Client: The target is an acyl carrier protein from Streptomyces: MSTQQTKSTAEGTEAAHLDQVLAIVRAALGKPGLTPDDEVMDYGGTSLSVVLILSKLKNELGLGVDLRALDGSVTARSLVRASR

The starting binder is: SRRLRRMARRIKRTYRRAMRRRGEEEHPELSVEELERRLDGMLERAERGEISEEEAMRKFQKVLDIVEYPDEHDLSEEVREFMFKDMRRQLSP

Co-folded model of the target and the binder:
């Protein structure tokens, strides 16, 4: 049973990442009602906000995000999808 | 408009200092001269009433935040490109 307890499945990790990423984005913008598909740049975000969010994603969650994959669409969901 | 001019001067000085410190004359998308030209254009638009002074100040504050972020420039080329693209967008008509 040790394999069940070590390293959650990739699907569970992805689901947990969305909730965790959304929380980070909400806190960075001060928008607790932000949805996973709301554009950061439309809710008070700037490129600096995005850079700081990426730093937190790397430091807190270990996620590296490919900004070029976002193509100007920055949402909690797109950040998760562009992460590795 | 005095506040706008003061902010524009601060952005110009900060960016000039950052570019001189790095020893770089060229950037892919935004030279010091081009930044200054765009700031002056925004000042002219605000003076003509084409944009509100409040909106111009918001845009200038966003640009100032970007140019005052030099100590975090251990950032990838992707991040630099993203930030410069946003800066250009803030200063577009």
């Amino acid at each position: 049973m040790s394999t069940q307890q070590t390293k959650s499945t990739a699907e569970g990790t992805e689901a947990a990442h969305l909730d965790q990423v959304l929380a980070i984005v909400r806190a960075a913008l001060g928008k607790p009602g932000l949805t996973p598909d709301d554009e950061v740049m439309d809710y008070g975000g700037t490129s600096l906000s995005v850079v700081l969010i990426l730093s937190k994603l790397k430091n807190e969650l270990g996620l590296g995000v490919d900004l070029r994959a976002l193509d100007g669409s920055v949402t909690a969901r797109s950040l998760v999808r562009a992460s590795r | 408009s005095r506040r706008l001019r003061r902010m524009a001067r601060r952005i110009k000085r900060t960016y000039r200092r950052a570019m001189r410190r790095r020893g770089e004359e060229e950037h892919p998308e935004l030279s010091v001269e081009e930044l200054e030209r765009r700031l002056d254009g925004m000042l002219e638009r605000a003076e003509r009433g084409e944009i509100s002074e409040e909106e111009a100040m918001r845009k200038f504050q966003k640009v100032l935040d970007i140019v005052e972020y030099p100590d975090e420039h251990d950032l990838s080329e992707e991040v630099r490109e993203f930030m410069f693209k946003d800066m250009r967008r803030q200063l577009s008509p």

Consultant: All structures and outcomes here are computed predictions, with no experimental check.

Client: What does F82V do to the binder?

Consultant: It ranks lower than the starting sequence, which remains the parent. The mutation replaces an aromatic ring in helix 4 with a small branched side chain. Neither sequence has a reliable placement on the target, so contacts cannot explain the difference.

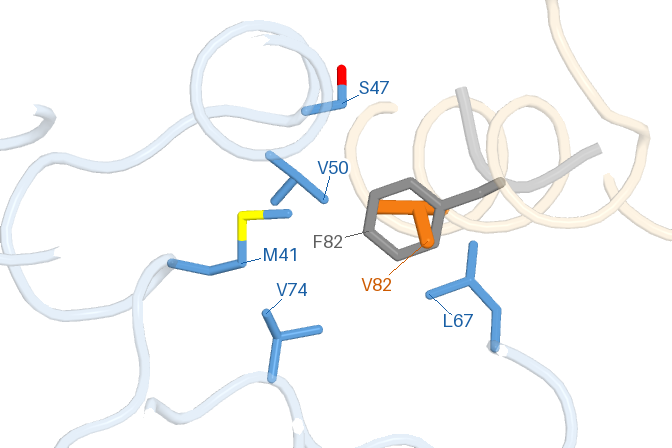
F82V near target Ser47, Val50 and Leu67, with the old side chain gray, the new one orange and target residues blue. Throughout, dashed lines are the polar contacts of just the one model drawn; the discussion ignores those that don't recur across predictions.

Client: And I66L, in helix 3?

Consultant: That is computed to be unfavorable. Leucine keeps the size and hydrophobicity of isoleucine while moving the branch point, and the binding mode stays unresolved.

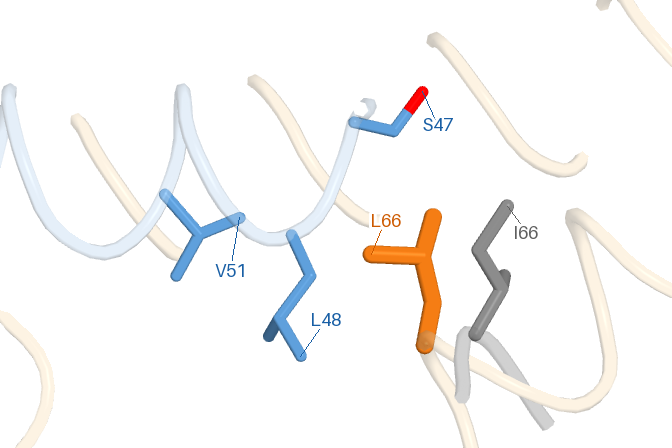
I66L beside target Ser47, Leu48 and Val51.

Client: Suppose E77Q, E81A and F82Y go in together?

Consultant: The design ranks lower. Helix 4 loses two negative charges and gains a ring hydroxyl, but the placement is still uncertain and the mutations' effects cannot be separated.

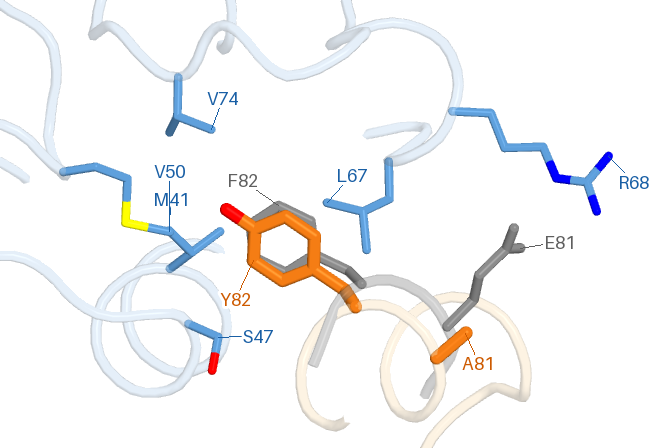
F82Y and E81A with target residues including Ser47, Val50, Leu67 and Arg68.

Client: What about F82S?

Consultant: It also ranks below the parent sequence. Serine gives up a large nonpolar surface, though there are no trustworthy contacts to connect that to the result.

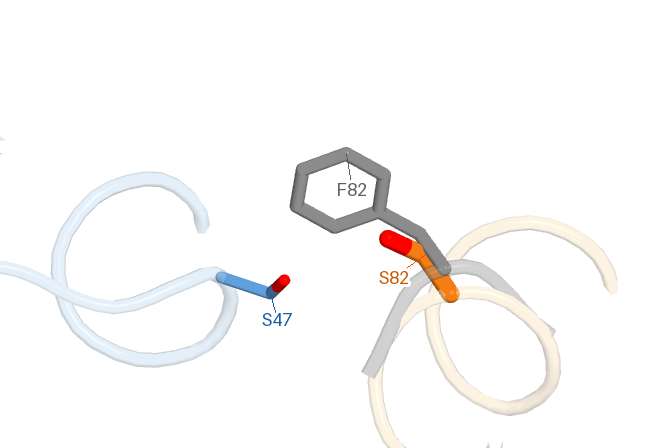
F82S near target Ser47, with the old binder overlaid on the new pose.

Client: How do Y69H and E77D fare?

Consultant: The pair is computed to be unfavorable. It puts a smaller, more polar ring in helix 3 and a shorter acid in helix 4, without settling where the binder sits.

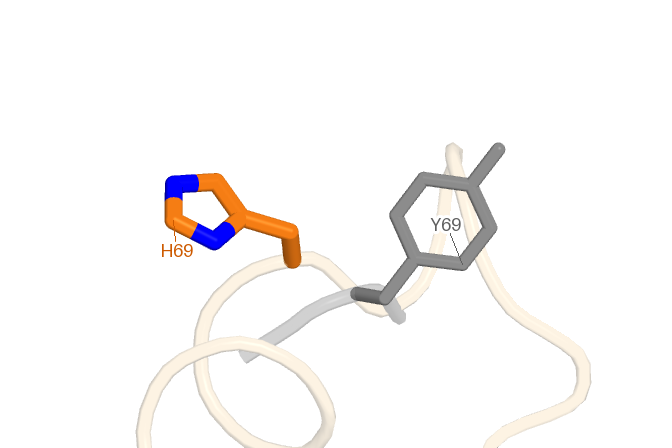
Y69H, with the old binder overlaid on the new pose and no target residue close enough to draw.

Client: And D86T?

Consultant: This ranks lower. Threonine can still hydrogen bond, but it lacks the carboxylate and suits a helix rather poorly. No dependable interface shows whether either matters.

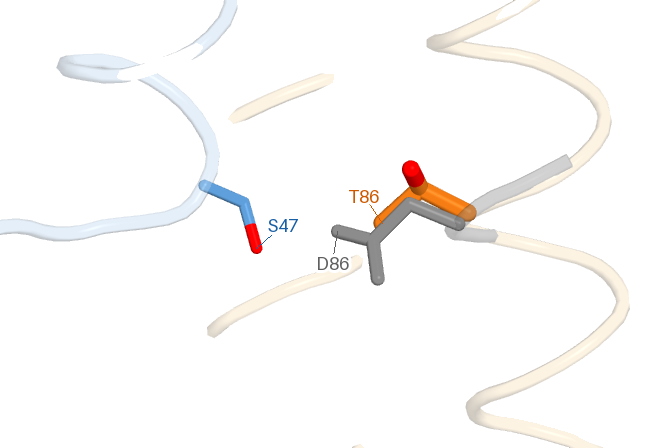
D86T near target Ser47, with the old binder overlaid on the new pose.

Client: What happens with D65I?

Consultant: It is computed to be unfavorable. Trading a charge for a hydrophobic side chain at this spot in helix 3 leaves the docking ambiguous.

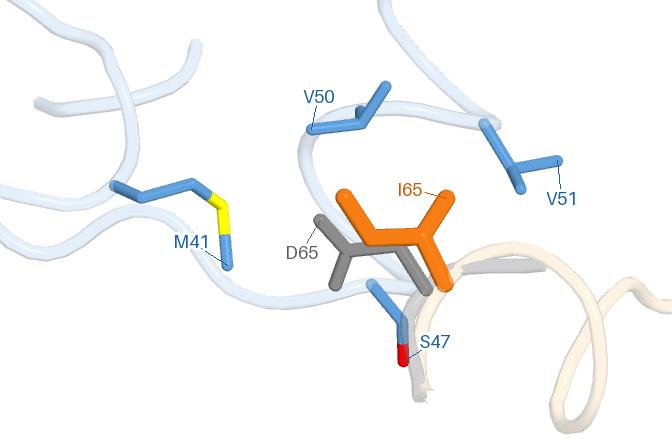
D65I near target Met41, Ser47, Val50 and Val51, with the old binder overlaid on the new pose.

Client: And E78Y?

Consultant: The design ranks lower. An aromatic ring replaces an acid in helix 4, yet finds no well-defined partner on the target.

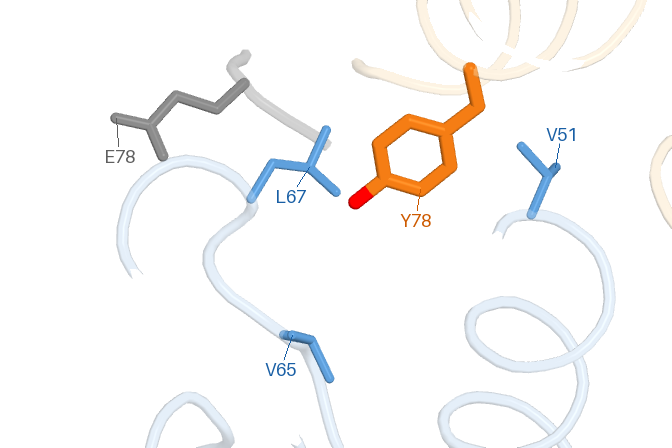
E78Y near target Val51, Val65 and Leu67, with the old binder overlaid on the new pose.

Client: What does F82P do?

Consultant: It ranks lower too. Proline removes the ring and a backbone hydrogen bond donor, so it may disturb helix 4, but the pose is too uncertain to say.

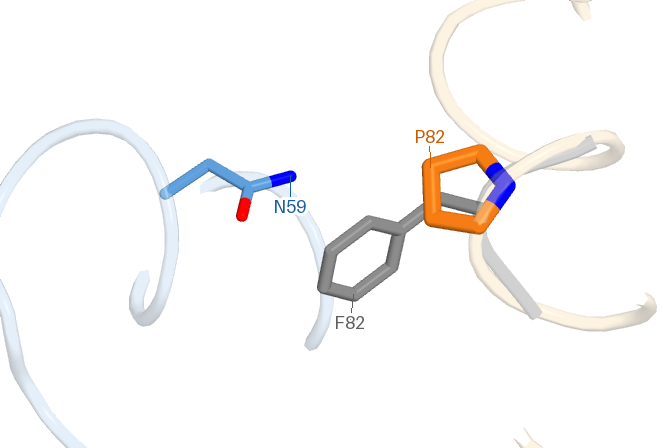
F82P near target Asn59, with the old binder overlaid on the new pose.

Client: How about Y69F, E77D and E78N?

Consultant: Together they are computed to be unfavorable. They remove a hydroxyl, shorten one acid and replace another with an amide. No clear interface emerges, and the starting sequence is still the parent.

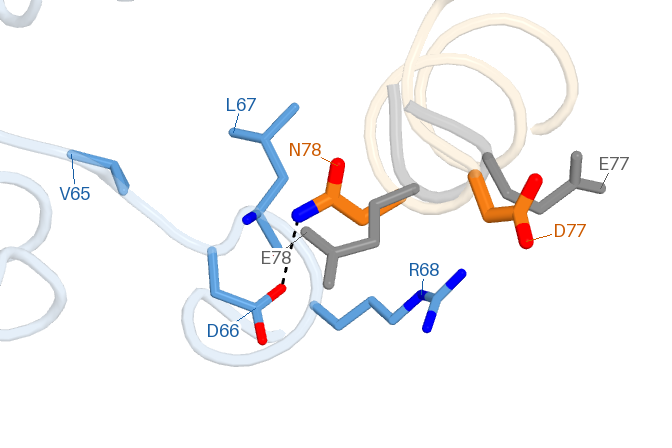
E78N and E77D with target Val65, Asp66, Leu67 and Arg68.

Client: And V79T?

Consultant: It ranks higher and becomes the parent sequence. The binder now has a credible placement, with Thr79 in helix 4 resting against target Val51. Threonine has valine's shape with a hydroxyl replacing one methyl, so it can still pack. That contact alone does not explain why it outranks valine.

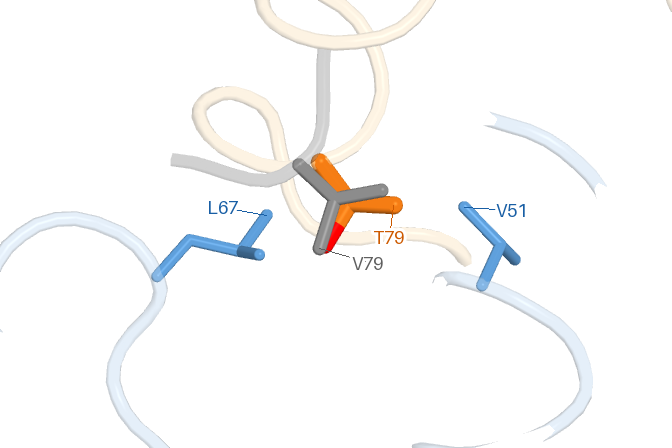
V79T beside target Val51 and Leu67.

Client: On that parent, what does F82I do?

Consultant: It ranks far lower. In the parent sequence, binder Phe82 lies against target Ser47, Val50 and Leu67; with isoleucine, the placement is no longer reliable. Hydrophobicity alone seems insufficient, and the patch probably suits a broad, nonpolar ring. That fits the earlier valine, serine and proline results, and the tyrosine design, though none had a defined interface.

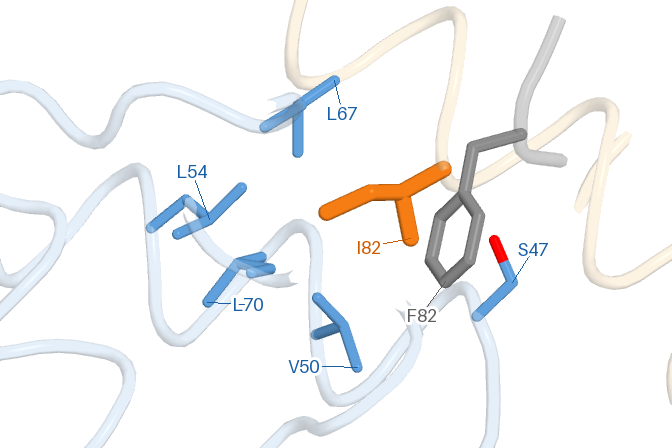
F82I with target residues including Ser47, Val50 and Leu67.

Client: What about E78Q, T79I and D86Q?

Consultant: The combination is computed to be strongly unfavorable, and the defined pose disappears. In the parent, binder Asp86 hydrogen bonds to target Ser47, including its backbone, and Thr79 meets target Val51. Binder Glu78 lies against target Arg68 but also near the like charge of target Asp66. Glutamine at 86 is longer and neutral, so it may fail to reproduce those bonds, but any of the mutations could be responsible.

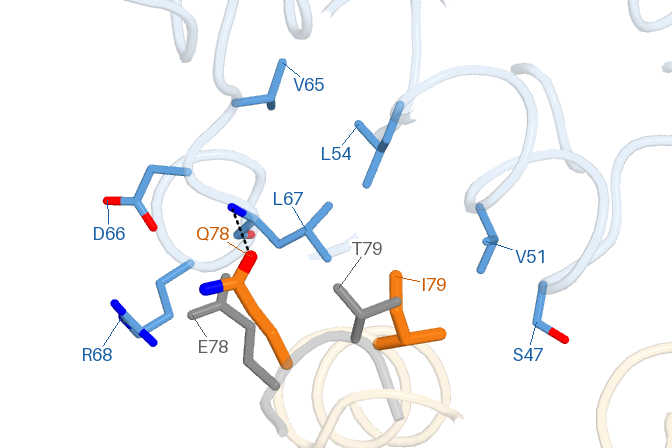
E78Q and T79I with target residues including Val51, Asp66, Leu67 and Arg68.

Client: And R22E with D65E?

Consultant: That design ranks lower. Binder Arg22, in helix 1, has no lasting target contact, and binder Asp65 only grazes target Leu48. Reversing one charge and lengthening the other leaves the placement uncertain, which such sparse contacts do not explain.

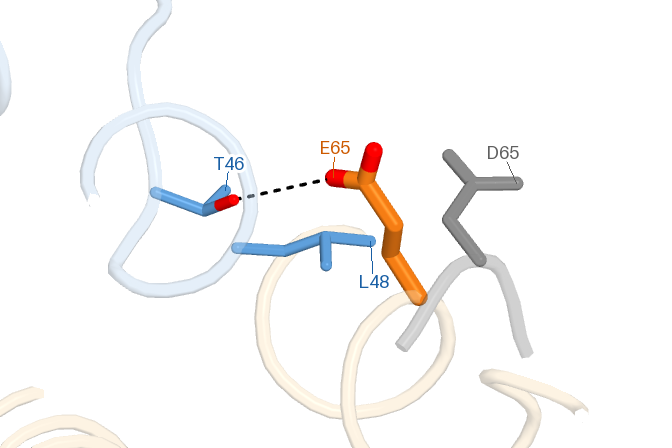
D65E near target Thr46 and Leu48.

Client: What do K62S and Y69L do?

Consultant: They are computed to be unfavorable, so the V79T design stays the parent. Its Lys62 leans on target Thr46, and its Tyr69 covers target Leu48 and Leu52. Both helix 3 side chains become smaller, and the binder no longer docks convincingly. Lost reach is a plausible cause, at either position or both.

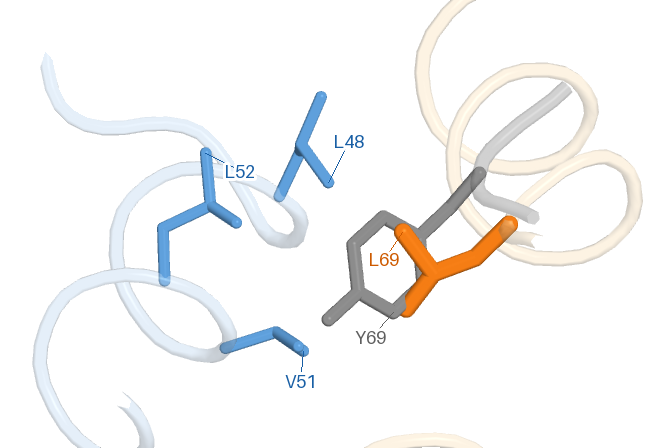
Y69L beside target Leu48, Val51 and Leu52.

Client: How about M57E and P70M?

Consultant: This design ranks far higher and becomes the parent sequence. Neither helix 3 position touches the target consistently, before or after, so direct contacts do not explain the gain. Replacing proline may steady the helix beside binder Tyr69, but the glutamate could also contribute, and neither mutation appears alone.

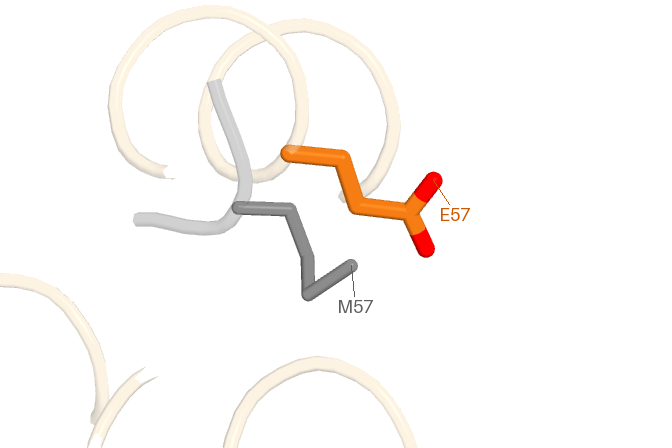
M57E, with no target residue close enough to draw.

Client: And I66T, Y69R and E78V?

Consultant: The design ranks far lower and loses its clear placement. In the current parent, binder Tyr69 spans target Leu48, Val51 and Leu52, while binder Ile66 brushes target Thr46, Ser47 and Leu48. Binder Glu78 forms a salt bridge with target Arg68. The mutations bring a charge to a hydrophobic patch, make its edge more polar and remove the ion pair, though their shares of the loss are unknown.

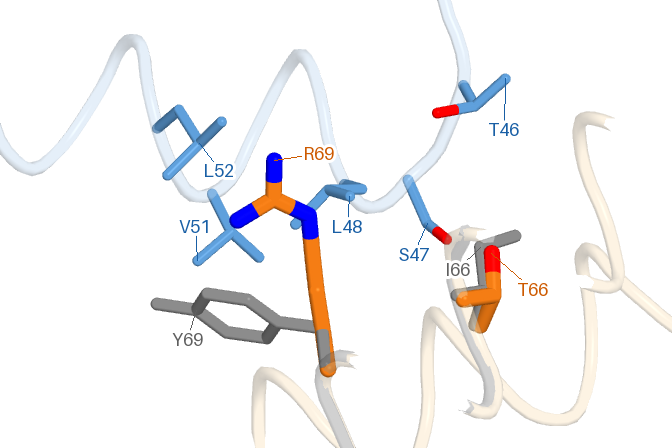
Y69R and I66T near target Thr46, Ser47, Leu48, Val51 and Leu52, with the variant overlaid on the earlier design's pose.

Client: What about P28A, I51V and E72K?

Consultant: The ranking is essentially unchanged, and the parent sequence stays. Binder positions 28 and 51 are in loops and 72 is in helix 3. None holds a target contact in either version, which may be why the set is tolerated.

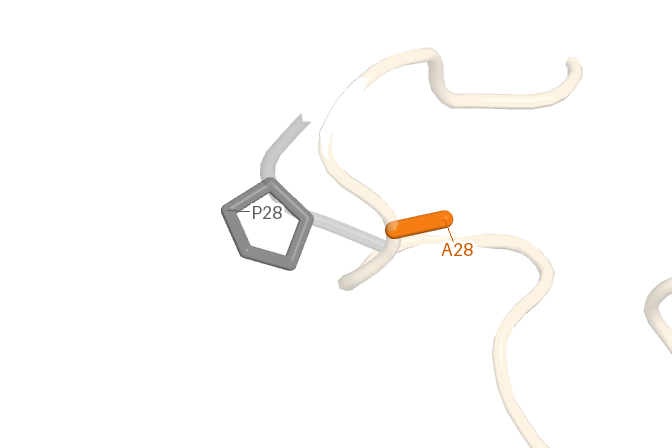
P28A, with no target residue close enough to draw.

Client: And T14I, E78I and Q90I?

Consultant: They are computed to be favorable and are carried forward. Binder Ile78 gives up the salt bridge but stays against target Arg68 and also reaches target Leu67. Position 14, in helix 1, remains without a steady contact, and position 90, in helix 4, still only skims target Thr46. Added nonpolar packing at 78 is a plausible contributor, although it is not isolated. The designs with tyrosine or valine there rank lower in other backgrounds, so this is no general rule about hydrophobic residues.

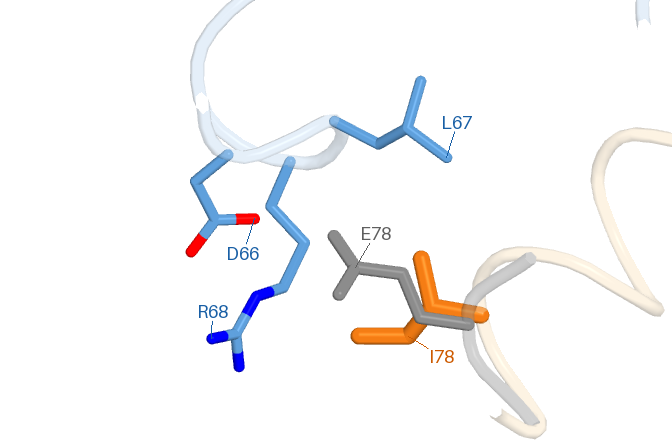
E78I beside target Asp66, Leu67 and Arg68.

Client: Which design is best overall?

Consultant: The one carrying V79T, M57E, P70M, T14I, E78I and Q90I. It ranks far above the start and has a confidently predicted interface: SRRLRRMARRIKRIYRRAMRRRGEEEHPELSVEELERRLDGMLERAERGEISEEEAERKFQKVLDIVEYMDEHDLSEITREFMFKDMRRILSP

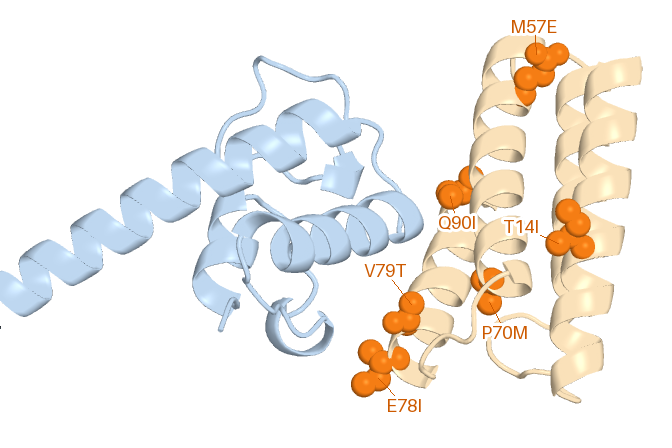
The final complex, with the target pale blue, the binder pale orange and side chains that differ from the start as orange spheres.

Client: So what does this target want from a binder?

Consultant: The predictions favor nonpolar packing from helices 3 and 4, together with hydrogen bonds to target Ser47. Binder Phe82 supplies a ring against target Ser47, Val50 and Leu67, and is the best-supported requirement. Binder Tyr69 lays another ring across target Leu48, Val51 and Leu52, though its replacements all come with other mutations. Binder Met83, never varied, fits a flexible nonpolar chain against target Ser47, Leu48 and Val51.

Binder Asp86 provides a short acid that bonds to target Ser47 and lies against target Met41 and Thr46. The long Lys62 side chain of the binder also reaches target Thr46, and binder Ile78 meets target Leu67 and Arg68, where a salt bridge appears dispensable.

The predictions also favor threonine over valine at binder position 79, and Glu57 with Met70 as a pair. They argue against shrinking Phe82 or replacing Asp86 and, more tentatively, against a smaller or charged residue at 69 or a proline at 70.